How does a binder grip an exposed hydrophobic side chain surrounded by charges? It has to cover the nonpolar surface while leaving the charged groups either water or a suitable partner. That is the problem posed by this site on the calponin-homology domain of gelation factor from Dictyostelium discoideum.

The target sequence: DVQKKTFTGWANNYLKERILKIEDLATSLEDGVLLINLLEIISSKKILKYNKAPKIRMQKIENNNMAVNFIKSEGLKLVGIGAEDIVDSQLKLILGLIWTLILRYQ

The starting binder, a nanobody: QGQLVESGGGLVQPGGSLRLSCADAGDPNSISVTAWYRQAPGKERELVARITFTGTISYADFVKGRFTISRDNAKSTLYLQMNSLKPEDTAMYYCARFDLDTGPSTYWGQGTRVTVSA

Modelled complex:
């Protein structure tokens, strides 16, 4: 819908700096790599030691835990979303997470 | 680090073909995204084709099957095969690379000029 398209466009405007793209906001964040790269760009900070080519669910969850923990360390409140929700493509929760980032980083 | 050098541009008639090459001095074992962009006079630079770090290939809509991006890792070279060229394909063509291991900057070549005219 409109919200999904708008939030995807916002994120991709940043991600294009690294030749990266979210194709489907519901599923593209599953392995955590795009979300971590987005966080690095908007925060101007580096997130070390994430798995850059995750293969199994545990690696994907670990990446997304690093993303969620980073967001919390930036002073942002995440309501009702954890790493497993991102891995499991819970779009409504993902939209809430992206909205939180938009409000902080514009 | 990560130097990119394009070649293969030139003057070609409509309907013709060119193959662009990009010598990529980056580490072939690093996880990276590589792409071709183009910029026509007075226009913004636009994506032409991309190979993601998983090997997935995507093209801009205007390509419509006329161009093919490929990579030869043994030669450390990215290619863009351009067929059925049209005058509107006239532009500077750039290769680009983003390396997930080394970030945070995307690297660009100097570009190679493609001119399509009778």
């Amino acid at each position: 819908d409109v919200q999904k398209k708008t939030f995807t466009g916002w994120a991709n405007n940043y991600l294009k700096e690294r030749i990266l793209k979210i194709e489907d906001l519901a599923t593209s964040l599953e392995d955590g790599v795009l979300l971590i790269n987005l966080l690095e760009i908007i925060s101007s900070k580096k997130i070390l030691k994430y798995n850059k080519a995750p293969k199994i669910r545990m690696q994907k969850i670990e990446n997304n835990n690093m993303a969620v923990n980073f967001i919390k360390s930036e002073g942002l409140k995440l309501v009702g979303i954890g790493a497993e929700d991102i891995v499991d493509s819970q779009l409504k929760l993902i939209l809430g997470l992206i909205w939180t980032l938009i409000l902080r980083y514009q | 680090q990560g130097q990119l050098v394009e070649s293969g541009g030139g003057l070609v008639q409509p309907g013709g073909s060119l193959r662009l090459s990009c010598a990529d001095a980056g580490d072939p074992n690093s996880i990276s995204v590589t792409a071709w962009y183009r910029q026509a006079p007075g226009k913004e630079r636009e994506l032409v084709a991309r190979i993601t770090f998983t090997g997935t290939i995507s093209y801009a809509d205007f390509v419509k099957g006329r161009f093919t991006i490929s990579r030869d890792n043994a030669k450390s070279t990215l290619y863009l095969q351009m067929n059925s060229l049209k005058p509107e394909d006239t532009a500077m063509y750039y290769c680009a690379r983003f390396d997930l291991d080394t970030g945070p900057s995307t690297y660009w070549g100097q570009g190679t000029r493609v001119t399509v005219s009778a």

Numbering runs sequentially along each chain and follows no antibody scheme. All structures and outcomes here are computed predictions, untested by experiment.

At the start, binder V33 and A35 (CDR1), R50 (CDR2), and F98 and T106 (CDR3) surround target I19, a loop residue. Binder I31 and L100 lie against a second loop at target K52. Each candidate adds mutations to the running best, initially this starting design, and is compared with it.

With F53M, predicted binding comes out stronger than for the starting design. In CDR2, the phenylalanine rests on target V33, in a helix, whereas methionine meets target L20, beside I19. A flexible nonpolar chain may settle against this surface more easily than a rigid ring. F53M is carried forward.

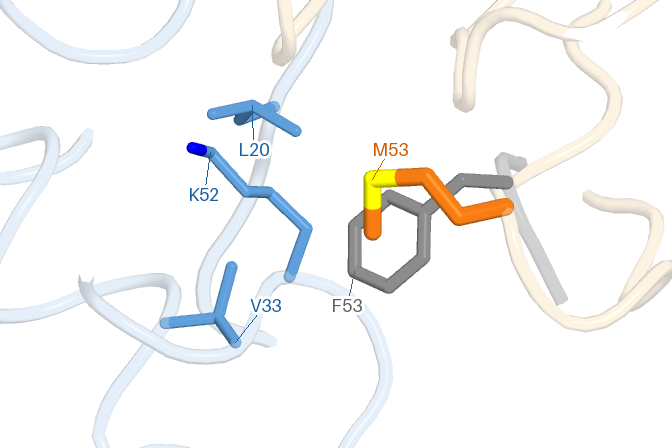
F53M near target L20, V33 and K52, with the old side chain gray, the new one orange and target residues blue. In every panel, a dashed line is a polar contact in that particular model; the discussion ignores those that don't recur across predictions.

Swapped into the running best, F98D/T106M severely impairs modelled binding. Binder F98 covers target R18 and I19, while T106 touches I19 and hydrogen-bonds to the backbone of target E17. The candidate has no reliable bound arrangement. Losing either the ring or the hydroxyl could be responsible, and neither mutation is kept.

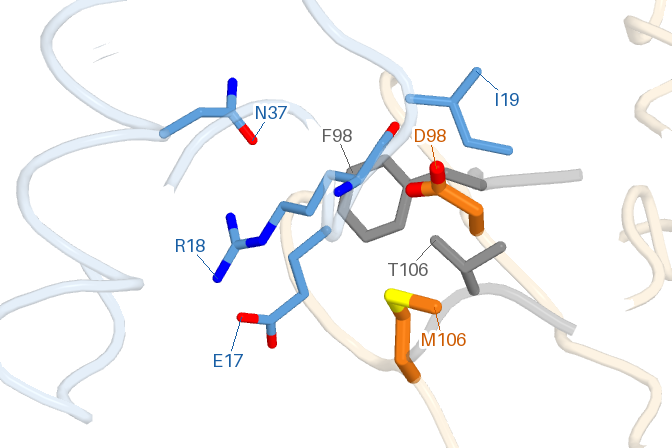
F98D/T106M with target E17, R18, I19 and N37.

For I31W/R50W, the direction of predicted binding is steeply downward. Binder I31 leans on target K52, and R50 lies against target I19 and K21 while forming a salt bridge with E23. With two tryptophans, the binder cannot be placed with confidence. Added bulk and lost charge are both plausible causes.

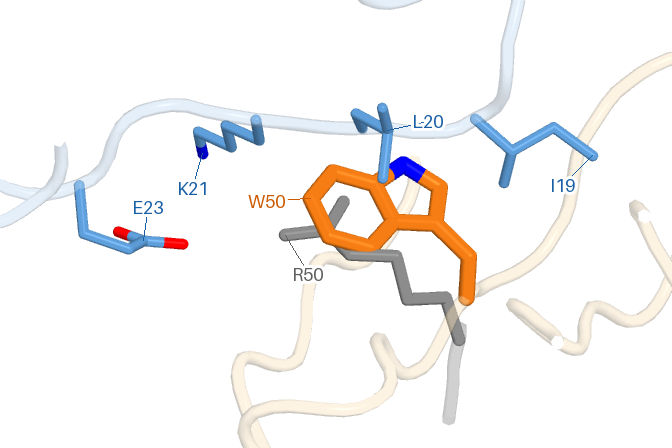
R50W with target I19, L20, K21 and E23.

L100F is expected to bind far more loosely than the running best. The CDR3 leucine sits against target K52, but no dependable complex emerges with phenylalanine. Both residues are hydrophobic, which suggests that shape matters here: a flat ring may not fit where a branched chain does.

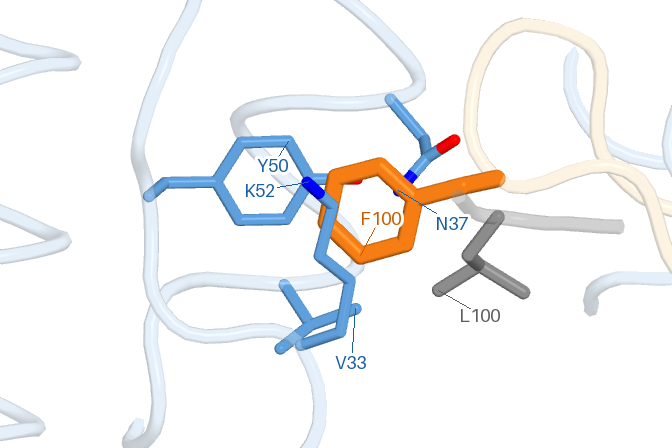
L100F laid onto the earlier design's pose, with target V33, N37, Y50 and K52.

With S58R, computed binding comes out much weaker. The serine, in CDR2, only grazes target E23. An arginine could in principle pair with that glutamate, yet the candidate's placement is uncertain. So slight an original contact does not explain so large a loss.

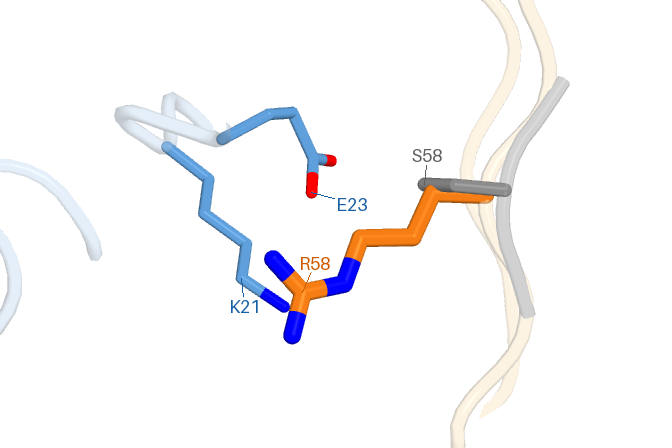
S58R superimposed on the earlier design's pose, beside target K21 and E23.

Introducing V33H into the binder sharply impairs predicted binding. This valine is part of the nonpolar surface around target I19, and the histidine candidate has no trustworthy pose. A larger, polar ring probably makes a poor neighbour for an isoleucine, whose side chain offers no hydrogen bonds.

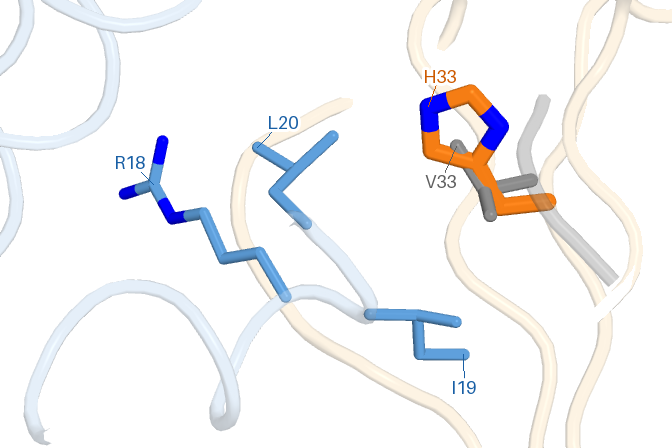
Binder V33H with target R18, I19 and L20.

F98E sends modelled binding far downward. The ring that covers target R18 and I19 becomes a carboxylate, and the binding geometry is no longer well defined. An acid might seem a match for R18, but it likely cannot replace broad nonpolar contact, and stripping its water is costly. The same reasoning fits the candidate containing F98D.

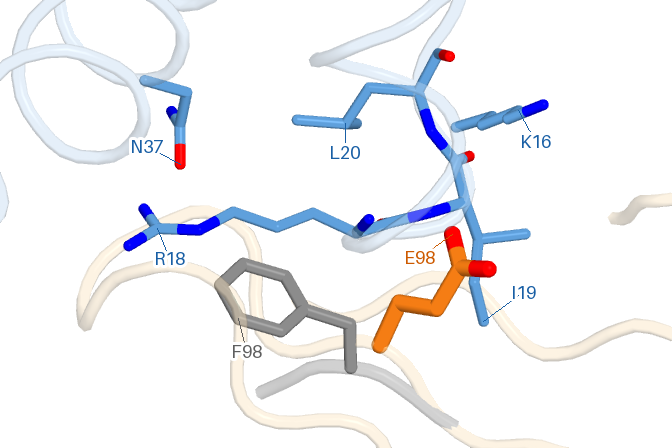
F98E laid onto the earlier design's pose, with target K16, R18, I19, L20 and N37.

S58R/T106R is predicted to be much looser than the running best. It replaces the serine near target E23 and the threonine that engages target E17 and I19, and neither arginine can be assigned reliable contacts. Since S58R alone already does badly, the pair says little about T106R itself.

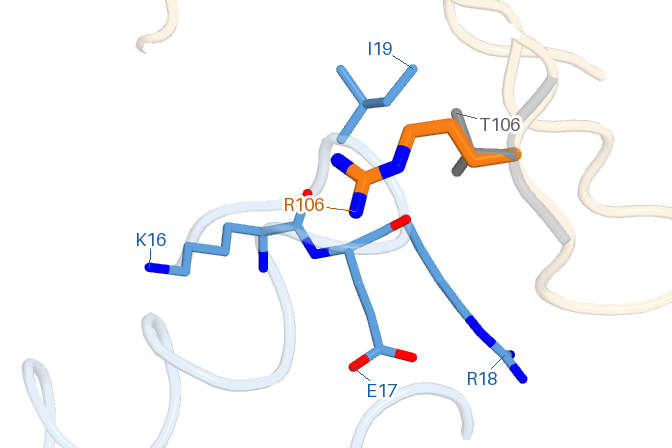
T106R overlaid on the earlier design's pose, with target K16, E17, R18 and I19.

With R50I, predicted binding comes out far weaker. Isoleucine is nonpolar enough for target I19, but it is shorter than arginine and cannot form the salt bridge to target E23. No convincing pose remains. Arginine's reach, its charge or both may be needed, a reading also consistent with I31W/R50W.

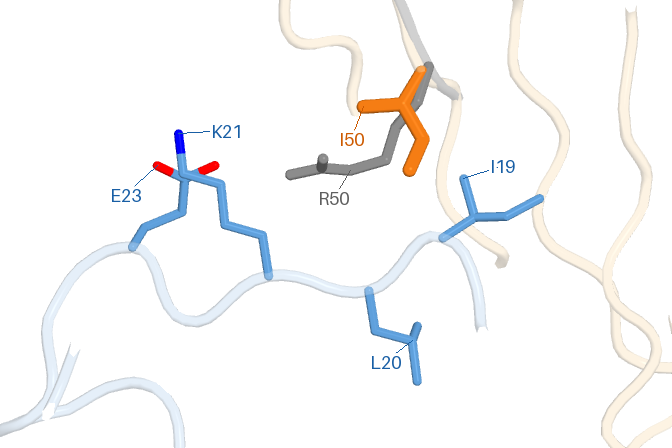
R50I laid onto the earlier design's pose, with target I19, L20, K21 and E23.

Placed in the running best, T106A greatly impairs computed binding. Alanine lacks both the hydroxyl that bonds to the target E17 backbone and some of the bulk available to touch I19, and the complex becomes uncertain. The threonine appears to serve as a small anchor, part polar and part nonpolar.

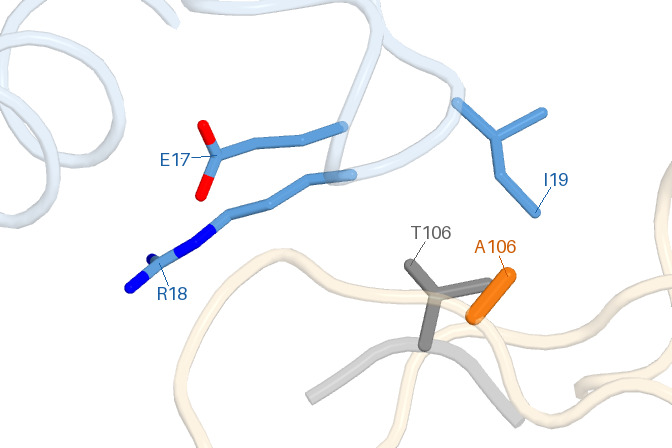
T106A superimposed on the earlier design's pose, with target E17, R18 and I19.

For F98Y/L100Q, predicted binding moves sharply downward. Tyrosine keeps the contacts with target R18 and I19 and adds a hydrogen bond to R18. Glutamine stays against target K52 and adds one to target Y50. These contacts do not explain the loss, though a new hydrogen bond need not repay the cost of taking a polar group out of water. The running best still carries only F53M.

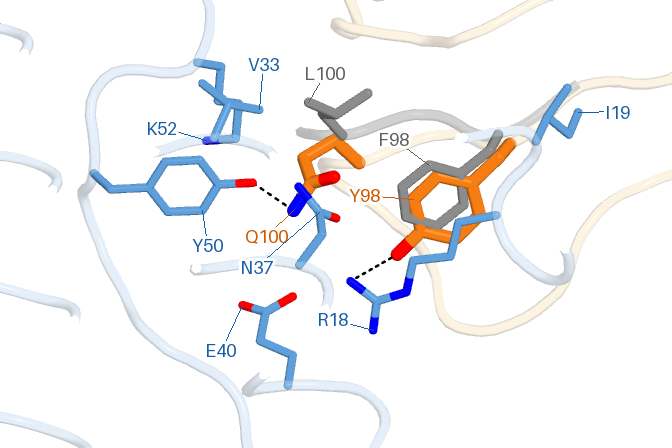
F98Y/L100Q amid target residues including R18, I19, Y50 and K52.

T34V/M53Q is expected to bind more tightly than the running best. Binder position 34, in CDR1, has no persistent target contact as either residue. At 53, methionine's contact with target L20 gives way to a glutamine hydrogen bond with the backbone of target K52. That bond may secure the second loop, or valine may help within the nanobody; their effects cannot be separated. Both are carried forward.

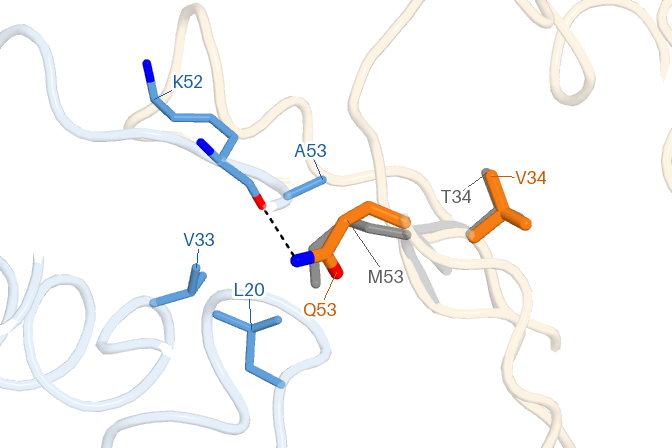
T34V/M53Q with target L20, V33, K52 and A53.

With L100F on this new background, modelled binding comes out much weaker. The binder shifts on the target, and the phenylalanine finds no lasting contact to replace leucine's with target K52. The same outcome on two backgrounds strengthens the inference that a ring fits poorly here.

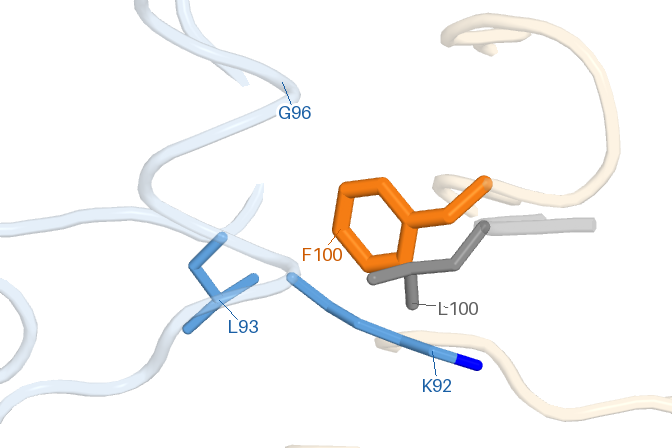
L100F with the old binder laid onto the new pose, showing target K92, L93 and G96.

Swapping in L100R/G103F badly impairs predicted binding. Before the change, L100 meets target K52 and G103, also in CDR3, brushes target K46; afterwards the binder has no credible placement. Arginine may be repelled by K52, and phenylalanine may crowd the loop or restrict a backbone that glycine leaves free. Either could suffice.

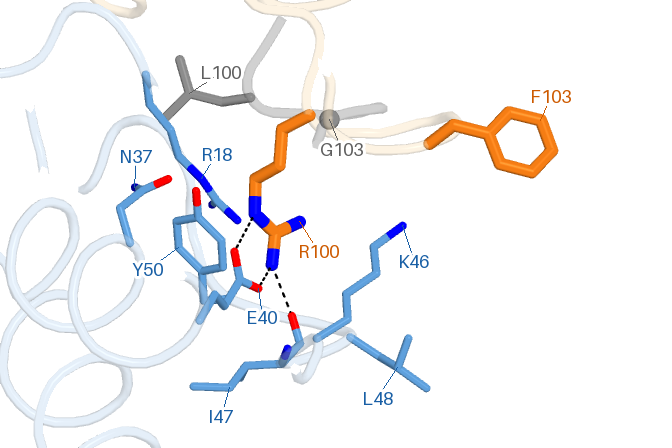
L100R/G103F amid target residues including R18, E40, K46 and Y50.

For T106K, the direction of computed binding is downward. Lysine still touches target I19 and lies against E17, but its hydrogen bond goes to the backbone of target K16 instead of E17. Keeping both kinds of contact may be why the loss is milder than with alanine, although a long, flexible chain seems a poorer anchor. Threonine stays.

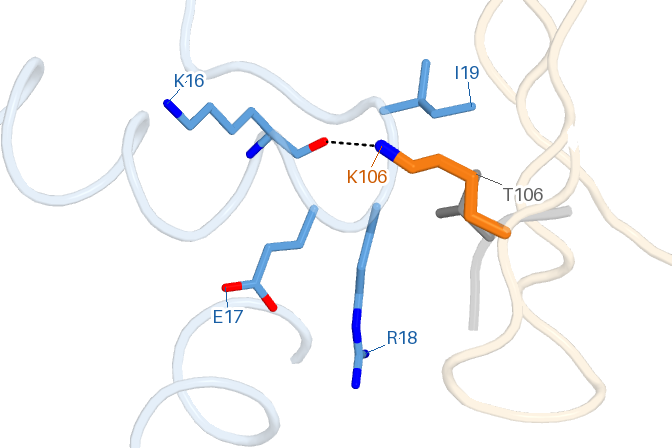
T106K with target K16, E17, R18 and I19.

P104E is predicted to be tighter than the running best. The CDR3 proline skims target R18, whereas glutamate lightly touches target K46. Neither contact accounts for the gain. A negative charge near these basic residues may help at a distance, or removing proline may relax the loop. P104E is carried forward.

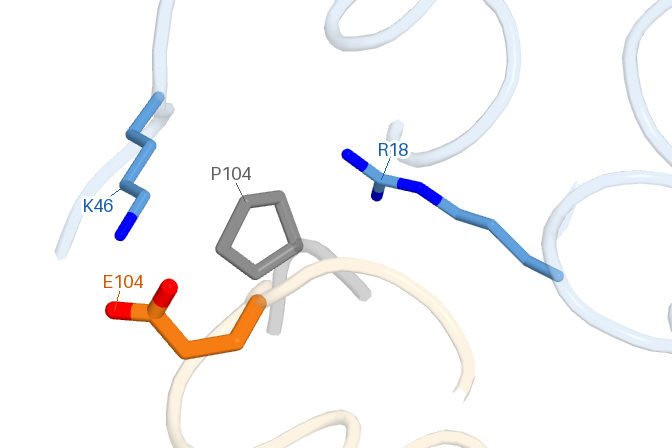
P104E with target R18 and K46.

With R97W, predicted binding comes out weaker than for the running best. Both side chains make only glancing contact with target I19, but elsewhere in CDR3, binder D101 loses its salt bridge to target K52. R97 may therefore act indirectly, supporting the loop shape that presents D101. The arginine is retained.

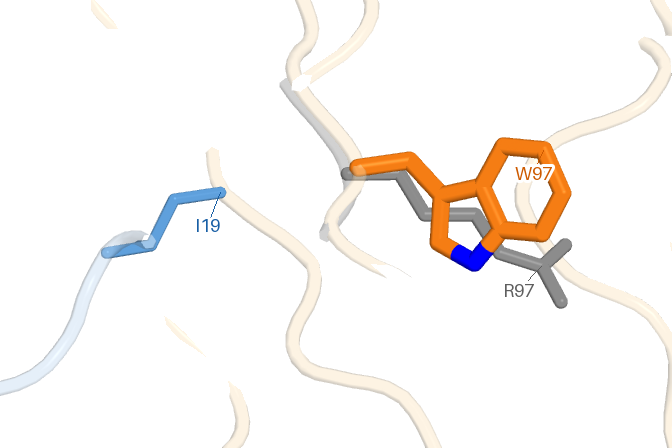
R97W beside target I19.

The best design overall is the start plus T34V/F53Q/P104E. Its predicted binding is far better than that of the start, and its interface is modelled with confidence.

Its sequence: QGQLVESGGGLVQPGGSLRLSCADAGDPNSISVVAWYRQAPGKERELVARITQTGTISYADFVKGRFTISRDNAKSTLYLQMNSLKPEDTAMYYCARFDLDTGESTYWGQGTRVTVSA

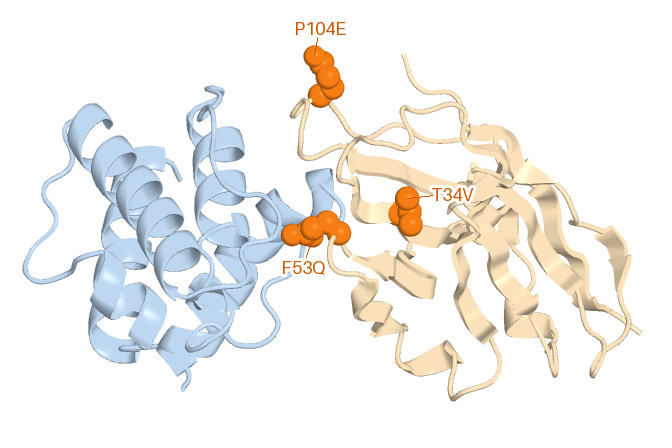
The whole final complex, with the target pale blue, the binder pale orange and the T34V/F53Q/P104E side chains as orange spheres.

What does this target want from a binder? The predictions favor a close, mostly nonpolar enclosure for target I19: small hydrophobic residues at binder 33 and 35, the long arginine at 50, phenylalanine at 98, and threonine at 106, which also bonds to the target E17 backbone. In the final model R50 retains only its I19 contact, so its earlier salt bridge may be dispensable.

Around target K52, they favor aliphatic side chains at binder 31 and 100, aspartate at 101 for the salt bridge, and glutamine at 53 for the backbone bond, the last tested only together with valine at 34. Near target K46, binder T102 contributes a backbone hydrogen bond, and glutamate is preferred to proline at 104.

They disfavor an acid at binder 98, histidine at 33, isoleucine at 50, arginine at 58, aromatic rings at 97 or 100, and alanine or lysine at 106. The favored binder covers the exposed isoleucine with side chains of fitting size and directs its polar groups toward the target's backbone and the charges around it.